# Fitting a minibinder to a response regulatory domain

Let's begin with a tyrosine. It sat in a loop of our target, a response regulatory domain-containing protein from Fusobacteriota, and was the site's only aromatic residue. Nearby lay a largely hydrophobic helical surface and loops offering polar contacts.

Here is the target: MKKILIIDDDDNIRRLLKSTLAGIAEVYEADFGKLGFNIFREESPDMILLDIMLPDTSGVELLQKIRDEDMDVKVVMITAYETIKSVIEIMNLKISGYITKPFIVRDVRQKISKLLES

And the starting minibinder: MEETVEEKIEEAIAAALKLIDEVRRLLKEGEIKDKEEVLAALRKKLFKLLIKIESYIKHSKDASEEIIKEADRVMEELIELYYEIKDL

Structure prediction before any mutation:
């Protein structure tokens, strides 16, 4: 079964995403960047859902640290801020996609299912 | 000494503008010798400015609309300049 790590400090968002992914992945959760990075190293997830605005770091900084160790893990950014997409691309940081807040549960489930298959 | 999030973003904006001015001057004078070195500098500045924008938005009590607009404008100019250099 695929492993998905959710890194987002909003309890409601994490709870919603966990429910959305039920039955398609084993879900791990972190509510701040340092914990998320530790779980990434310990569990070797197949995909990470990564919020841009974390309490201890930026999601972009965390993405860079992840890419220093693993170029292949699928990363989907959770964002309300479209300009971040251009910066991510220019920084040559590999991501699999974006989830824009606010999001529709069915659209997220479909997107994540497709990305796990690729 | 504790620097405010406002002071940190203002410093980042100023540093980005300085780099933009320098790269624009080099471009105008045809003096860009190492394209990849310039692209690397622009990427680093983009990342640093983005971090400061995110920090300012998240931690400012009274986030200034004017500062955010200026930061956005400067970010867009860095992005435009990046692609101008890349296309050389």
């Amino acid at each position: 079964m695929k492993k998905i790590l959710i890194i987002d400090d909003d309890d409601n968002i994490r709870r919603l995403l966990k429910s959305t992914l039920a039955g398609i992945a084993e879900v791990y959760e972190a509510d701040f960047g340092k914990l998320g990075f530790n779980i990434f190293r310990e569990e070797s997830p197949d995909m990470i859902l990564l919020d841009i605005m974390l309490p201890d770091t930026s999601g972009v900084e965390l993405l860079q640290k992840i890419r220093d160790e693993d170029m292949d893990v699928k990363v989907v950014m959770i964002t309300a801020y479209e300009t971040i997409k251009s910066v991510i691309e220019i920084m040559n940081l590999k991501i699999s996609g974006y989830i824009t807040k606010p999001f529709i549960v069915r659209d997220v489930r479909q997107k994540i299912s497709k990305l796990l298959e690729s | 000494m504790e620097e405010t999030v406002e002071e940190k973003i203002e410093e980042a904006i100023a540093a980005a503008l300085k780099l933009i001015d320098e790269v624009r001057r080099l471009l105008k004078e045809g003096e860009i010798k190492d394209k990849e070195e310039v692209l690397a500098a622009l990427r680093k500045k983009l990342f640093k400015l983005l971090i400061k924008i995110e920090s300012y938005i998240k931690h400012s009590k009274d986030a200034s609309e004017e500062i955010i607009k200026e930061a956005d404008r400067v970010m867009e100019e860095l992005i435009e300049l990046y692609y101008e250099i890349k296309d050389l």

Every structure and effect I'll describe was predicted by a structural model, so take each as likely but untested.

The binder's second helix laid Arg43, Leu46, Phe47 and Leu50 across the target's helices, while its Glu54 and Lys58 reached the loops. Its third helix met target Val87, Ile90 and our tyrosine, Tyr81. Each variant was made from the best design so far, the parent.

## R43N and L50V

The thing to know about R43N with L50V is that it weakened the predicted interaction. Both helix 2 side chains got shorter: Asn43 only grazed target Ile90, and Val50 lost target Tyr81. Binder Leu46 also left Ile90, so thinner hydrophobic coverage probably outweighed some new packing by helix 3.

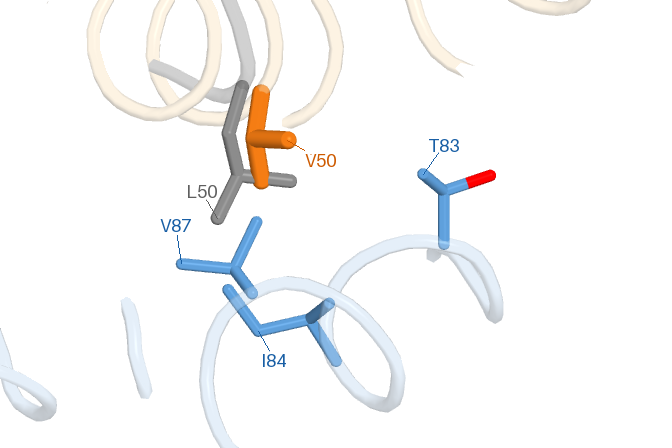
L50V with target Thr83, Ile84 and Val87, the old binder laid onto the new pose; old side chains are gray, new ones orange and target residues blue. The close-ups each come from a single predicted structure, whose polar contacts are dashed; the description keeps to bonds found in a majority of the models.

## K58E and M75R

With K58E and M75R in place, predicted binding fell sharply, and the model could not place the binder reliably. Binder Lys58 had formed a salt bridge with target Asp9, and binder Met75 had rested against target Val87. Facing acid with acid, or pushing charge against a hydrophobic surface, could each explain it.

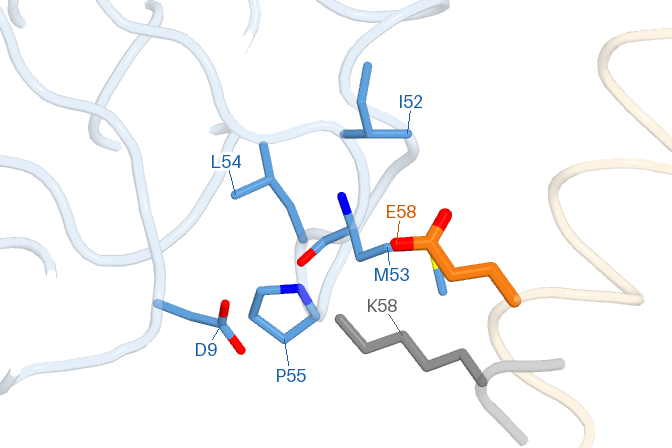
K58E, laid onto the parent's pose, with target Asp9 and Met53.

## D72E

Next, D72E: probably indistinguishable from the parent in modelled binding. The longer acid on helix 3 lost the hydrogen bond to target Tyr81, but binder Glu54 gained one to target Ser58, perhaps compensating. The parent stayed.

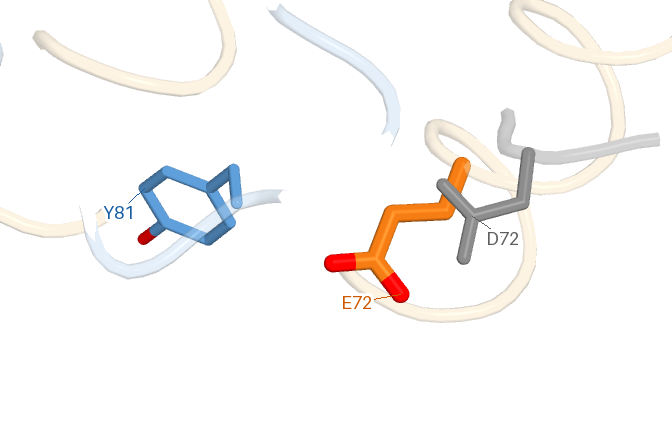
D72E beside target Tyr81.

## I53L and Y83R

When I53L and Y83R went into the binder, predicted affinity fell. Leu53 on helix 2 settled against target Tyr81, but Arg83 on helix 3 lost its predecessor's hold on target Ile90. Binder Lys58 also lost its hydrogen bond to the target's Met53 backbone. Those losses apparently mattered more.

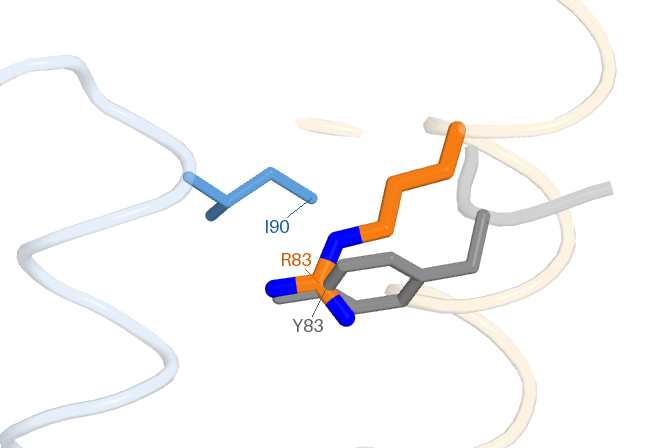
Y83R with target Ile90.

## R43Q and K58L

Set against the parent, R43Q with K58L was predicted to be worse. Binder position 43 shifted from target Ile90 to Met91. Binder Leu58 found target Ala80, but a hydrocarbon side chain could replace neither lysine's salt bridge nor its hydrogen bond. Binder Glu54 also approached target Asp51, a possible repulsion.

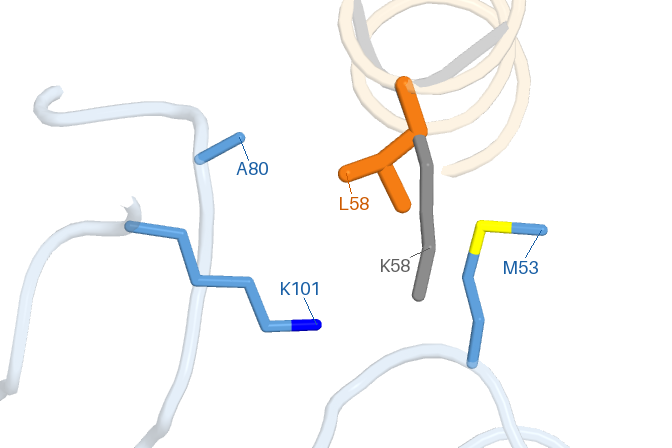
K58L with target Met53, Ala80 and Lys101, the old binder laid onto the new pose.

## Y82P

The thing to know about Y82P is that it greatly weakened the predicted interaction, leaving no dependable arrangement of the complex. Binder Tyr82 had covered target Ile90. Proline removed that ring and, lacking a backbone amide hydrogen, may have disrupted helix 3.

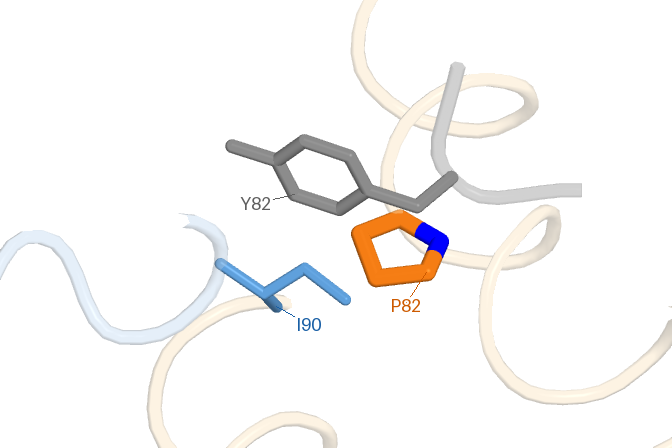
Y82P with target Ile90.

## K58V and Y82R

With K58V and Y82R in place, computed binding fell, and the binder's placement became uncertain. The pair removed both the lysine facing target Asp9 and a ring against target Ile90, so I can't separate their costs.

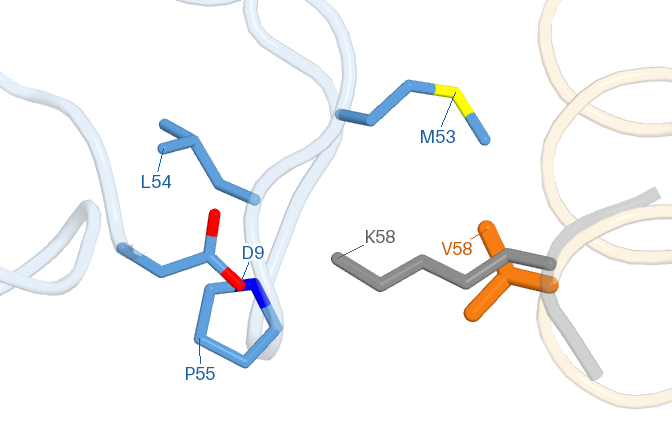
K58V, laid onto the parent's pose, with target Asp9, Met53, Leu54 and Pro55.

## E76R

Next, E76R: probably tighter than the parent, by prediction. Glu76 on helix 3 had only brushed target Thr83, whereas arginine hydrogen-bonded to it, plausibly thanks to its longer reach and donor groups. This variant became the parent.

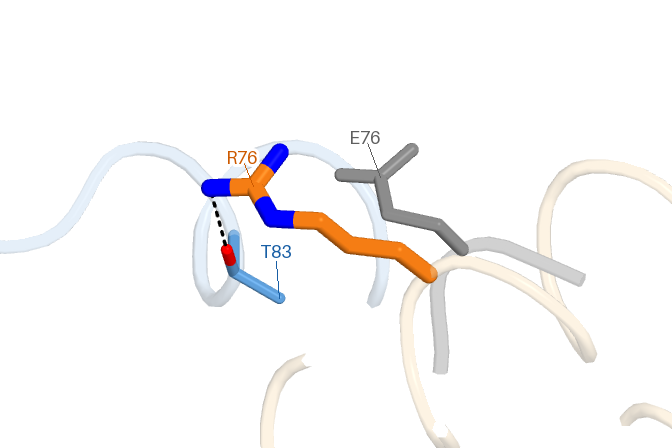
E76R beside target Thr83.

## I51N

When I51N went into the binder, predicted affinity fell. Ile51 on helix 2 had skimmed target Ser58, and asparagine made only glancing contact with that loop. The contacts offered no clear explanation, and the change was dropped.

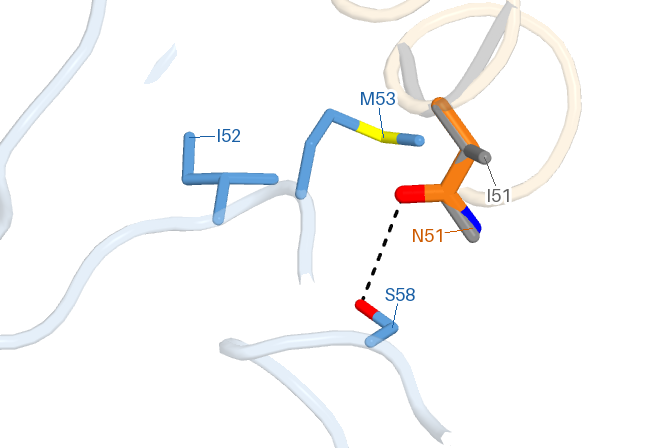
I51N with target Ile52, Met53 and Ser58, the old binder laid onto the new pose.

## D72E on the Arg76 parent

Set against this parent, D72E was predicted to be worse. Here binder Asp72 had hydrogen-bonded to target Thr83, and glutamate traded that bond for packing against target Tyr81. Notice that the same change had been neutral earlier; its cost seemed to depend on its neighbours.

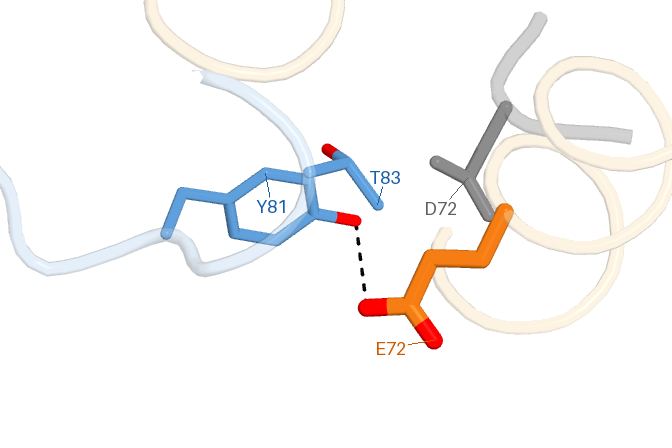
D72E with target Tyr81 and Thr83.

## I51N and E54M

The thing to know about I51N with E54M is that it strengthened the predicted interaction. Binder Glu54 had leaned on target Ile52; the flexible, uncharged methionine lay against target Met53 and Ser58. Binder Asn51 now hydrogen-bonded to that serine, and binder His59 to the backbone of target Pro55.

Since I51N alone had hurt this same parent, E54M made the difference, perhaps by seating helix 2 so that asparagine could reach its partner. Both changes were carried forward.

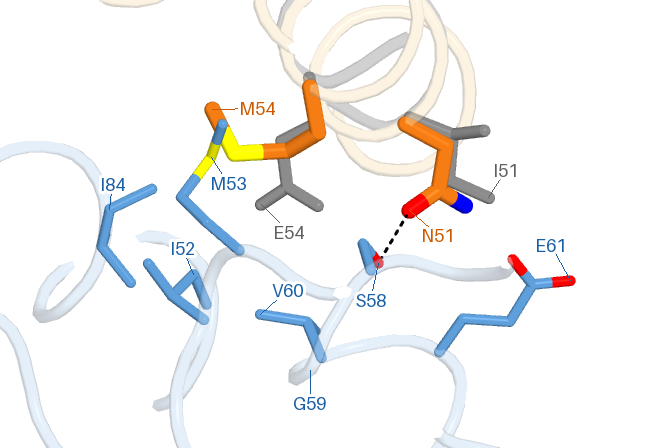
E54M and I51N with target Ile52, Met53, Ser58 and neighbouring residues.

## L46F and M54L

With L46F and M54L in place, expected binding fell steeply, and no trustworthy complex emerged. Binder Leu46 had fitted against target Val87 and Ile90, and binder Met54 against target Met53 and Ser58. A bulky ring or a branched leucine might have crowded those spots on helix 2.

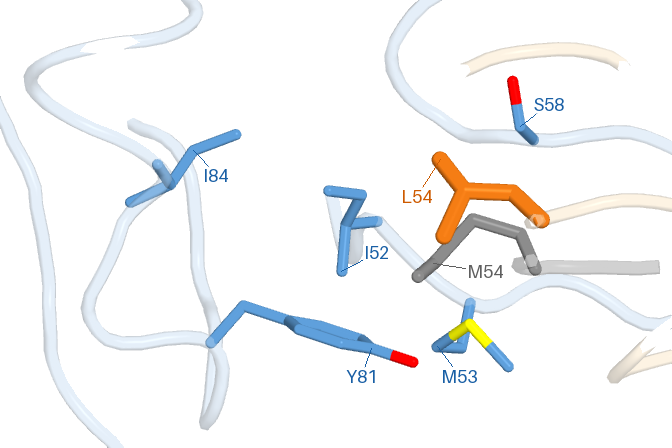
M54L with target Ile52, Met53, Ser58, Tyr81 and Ile84.

## L50F and I57L

Next, L50F with I57L: probably tighter than the parent in the model. Binder Phe50 kept target Val60, Ile84 and Val87 and added Tyr81, while binder Leu57 stayed on target Met53. Binder Met54 and Asp72 also engaged our tyrosine. The larger ring was a tempting explanation, but neither change was tried alone. Both entered the parent.

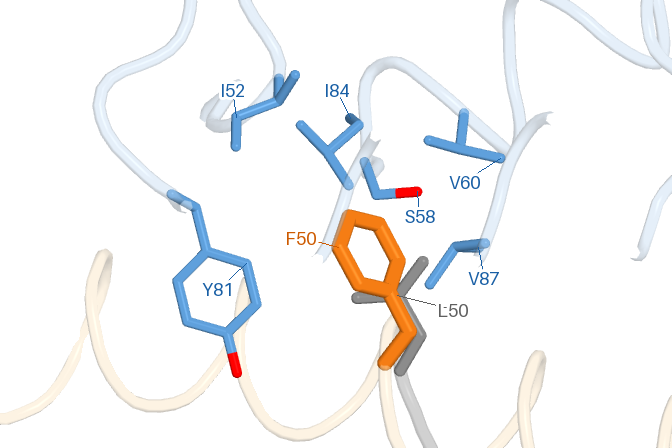
L50F with target Val60, Tyr81, Ile84 and Val87.

## L46E

When L46E went into the binder, predicted affinity plunged, and the model found no convincing placement. Leucine on helix 2 had covered target Val87 and Ile90. Glutamate there would presumably have had to shed water with no partner for its charge.

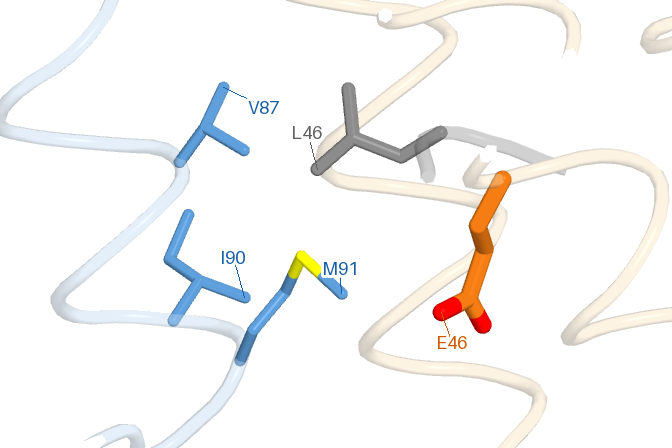
L46E with target Val87, Ile90 and Met91.

## N51E and L57F

Set against the parent, N51E with L57F was predicted to be far worse. Binder Glu51 kept the bond to target Ser58 but sat near target Glu61, while binder Phe57 added contact with target Tyr81. The binder's Lys58 salt bridge and His59 hydrogen bond both disappeared. Repulsion, bulk or both may have displaced this end of helix 2.

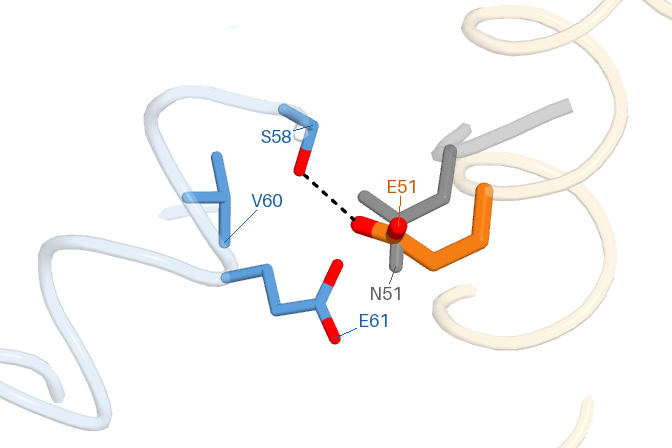
N51E with target Ser58, Val60 and Glu61.

## K58A and H59N

The thing to know about K58A with H59N is that it weakened the modelled interaction. Binder Asn59 preserved the backbone bond to target Pro55, though not histidine's packing. Binder Ala58 kept target Met53 but lost Asp9, Leu54 and Pro55. The missing salt bridge plausibly contributed, and the parent stayed.

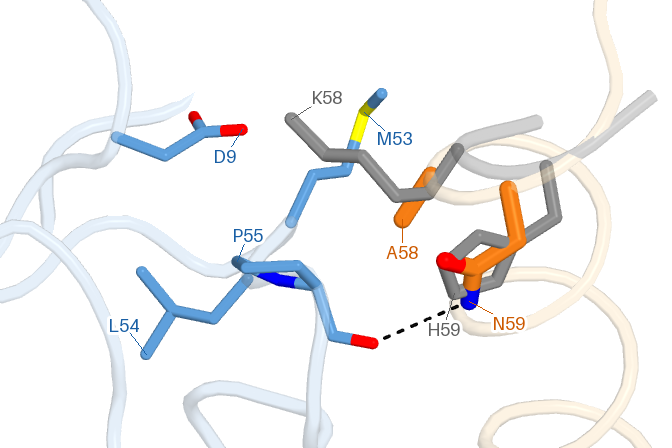
K58A and H59N with target Asp9, Met53, Leu54 and Pro55.

## L50F, I51N, E54M, I57L and E76R together

The best design carried these changes and was predicted, with a confident interface, to bind far better than the start.

Here is its sequence: MEETVEEKIEEAIAAALKLIDEVRRLLKEGEIKDKEEVLAALRKKLFKLFNKIMSYLKHSKDASEEIIKEADRVMRELIELYYEIKDL

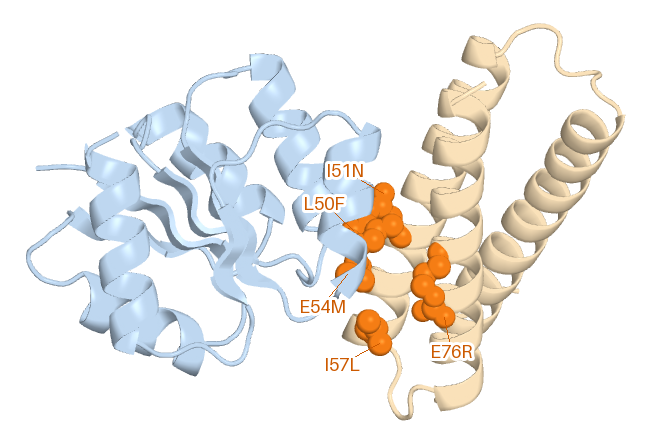
The whole final complex, target pale blue and binder pale orange, with side chains that differ from the start as orange spheres.

So what did this target want? The predictions favored a hydrophobic face on binder helix 2, with Leu46, Phe47 and Phe50 over the target's helices and Met54 and Leu57 against target Met53. On helix 3, they favored keeping Ile79, Tyr82 and Tyr83 around target Ile90.

Around that core they favored matched polar partners: binder Lys58 for target Asp9, binder His59 for the target's Pro55 backbone, and the binder's short Asp72 near target Tyr81 and Thr83. Binder Asn51 suited target Ser58, but only in company with binder Met54. Binder Arg76 helped when introduced, though its bond to target Thr83 was not among the final contacts.

The predictions argued against an acid at binder position 46 and proline at 82. More tentatively, since those changes came in pairs, they disfavored an acid near target Glu61, arginine against the hydrophobic surface, and any replacement of binder Lys58.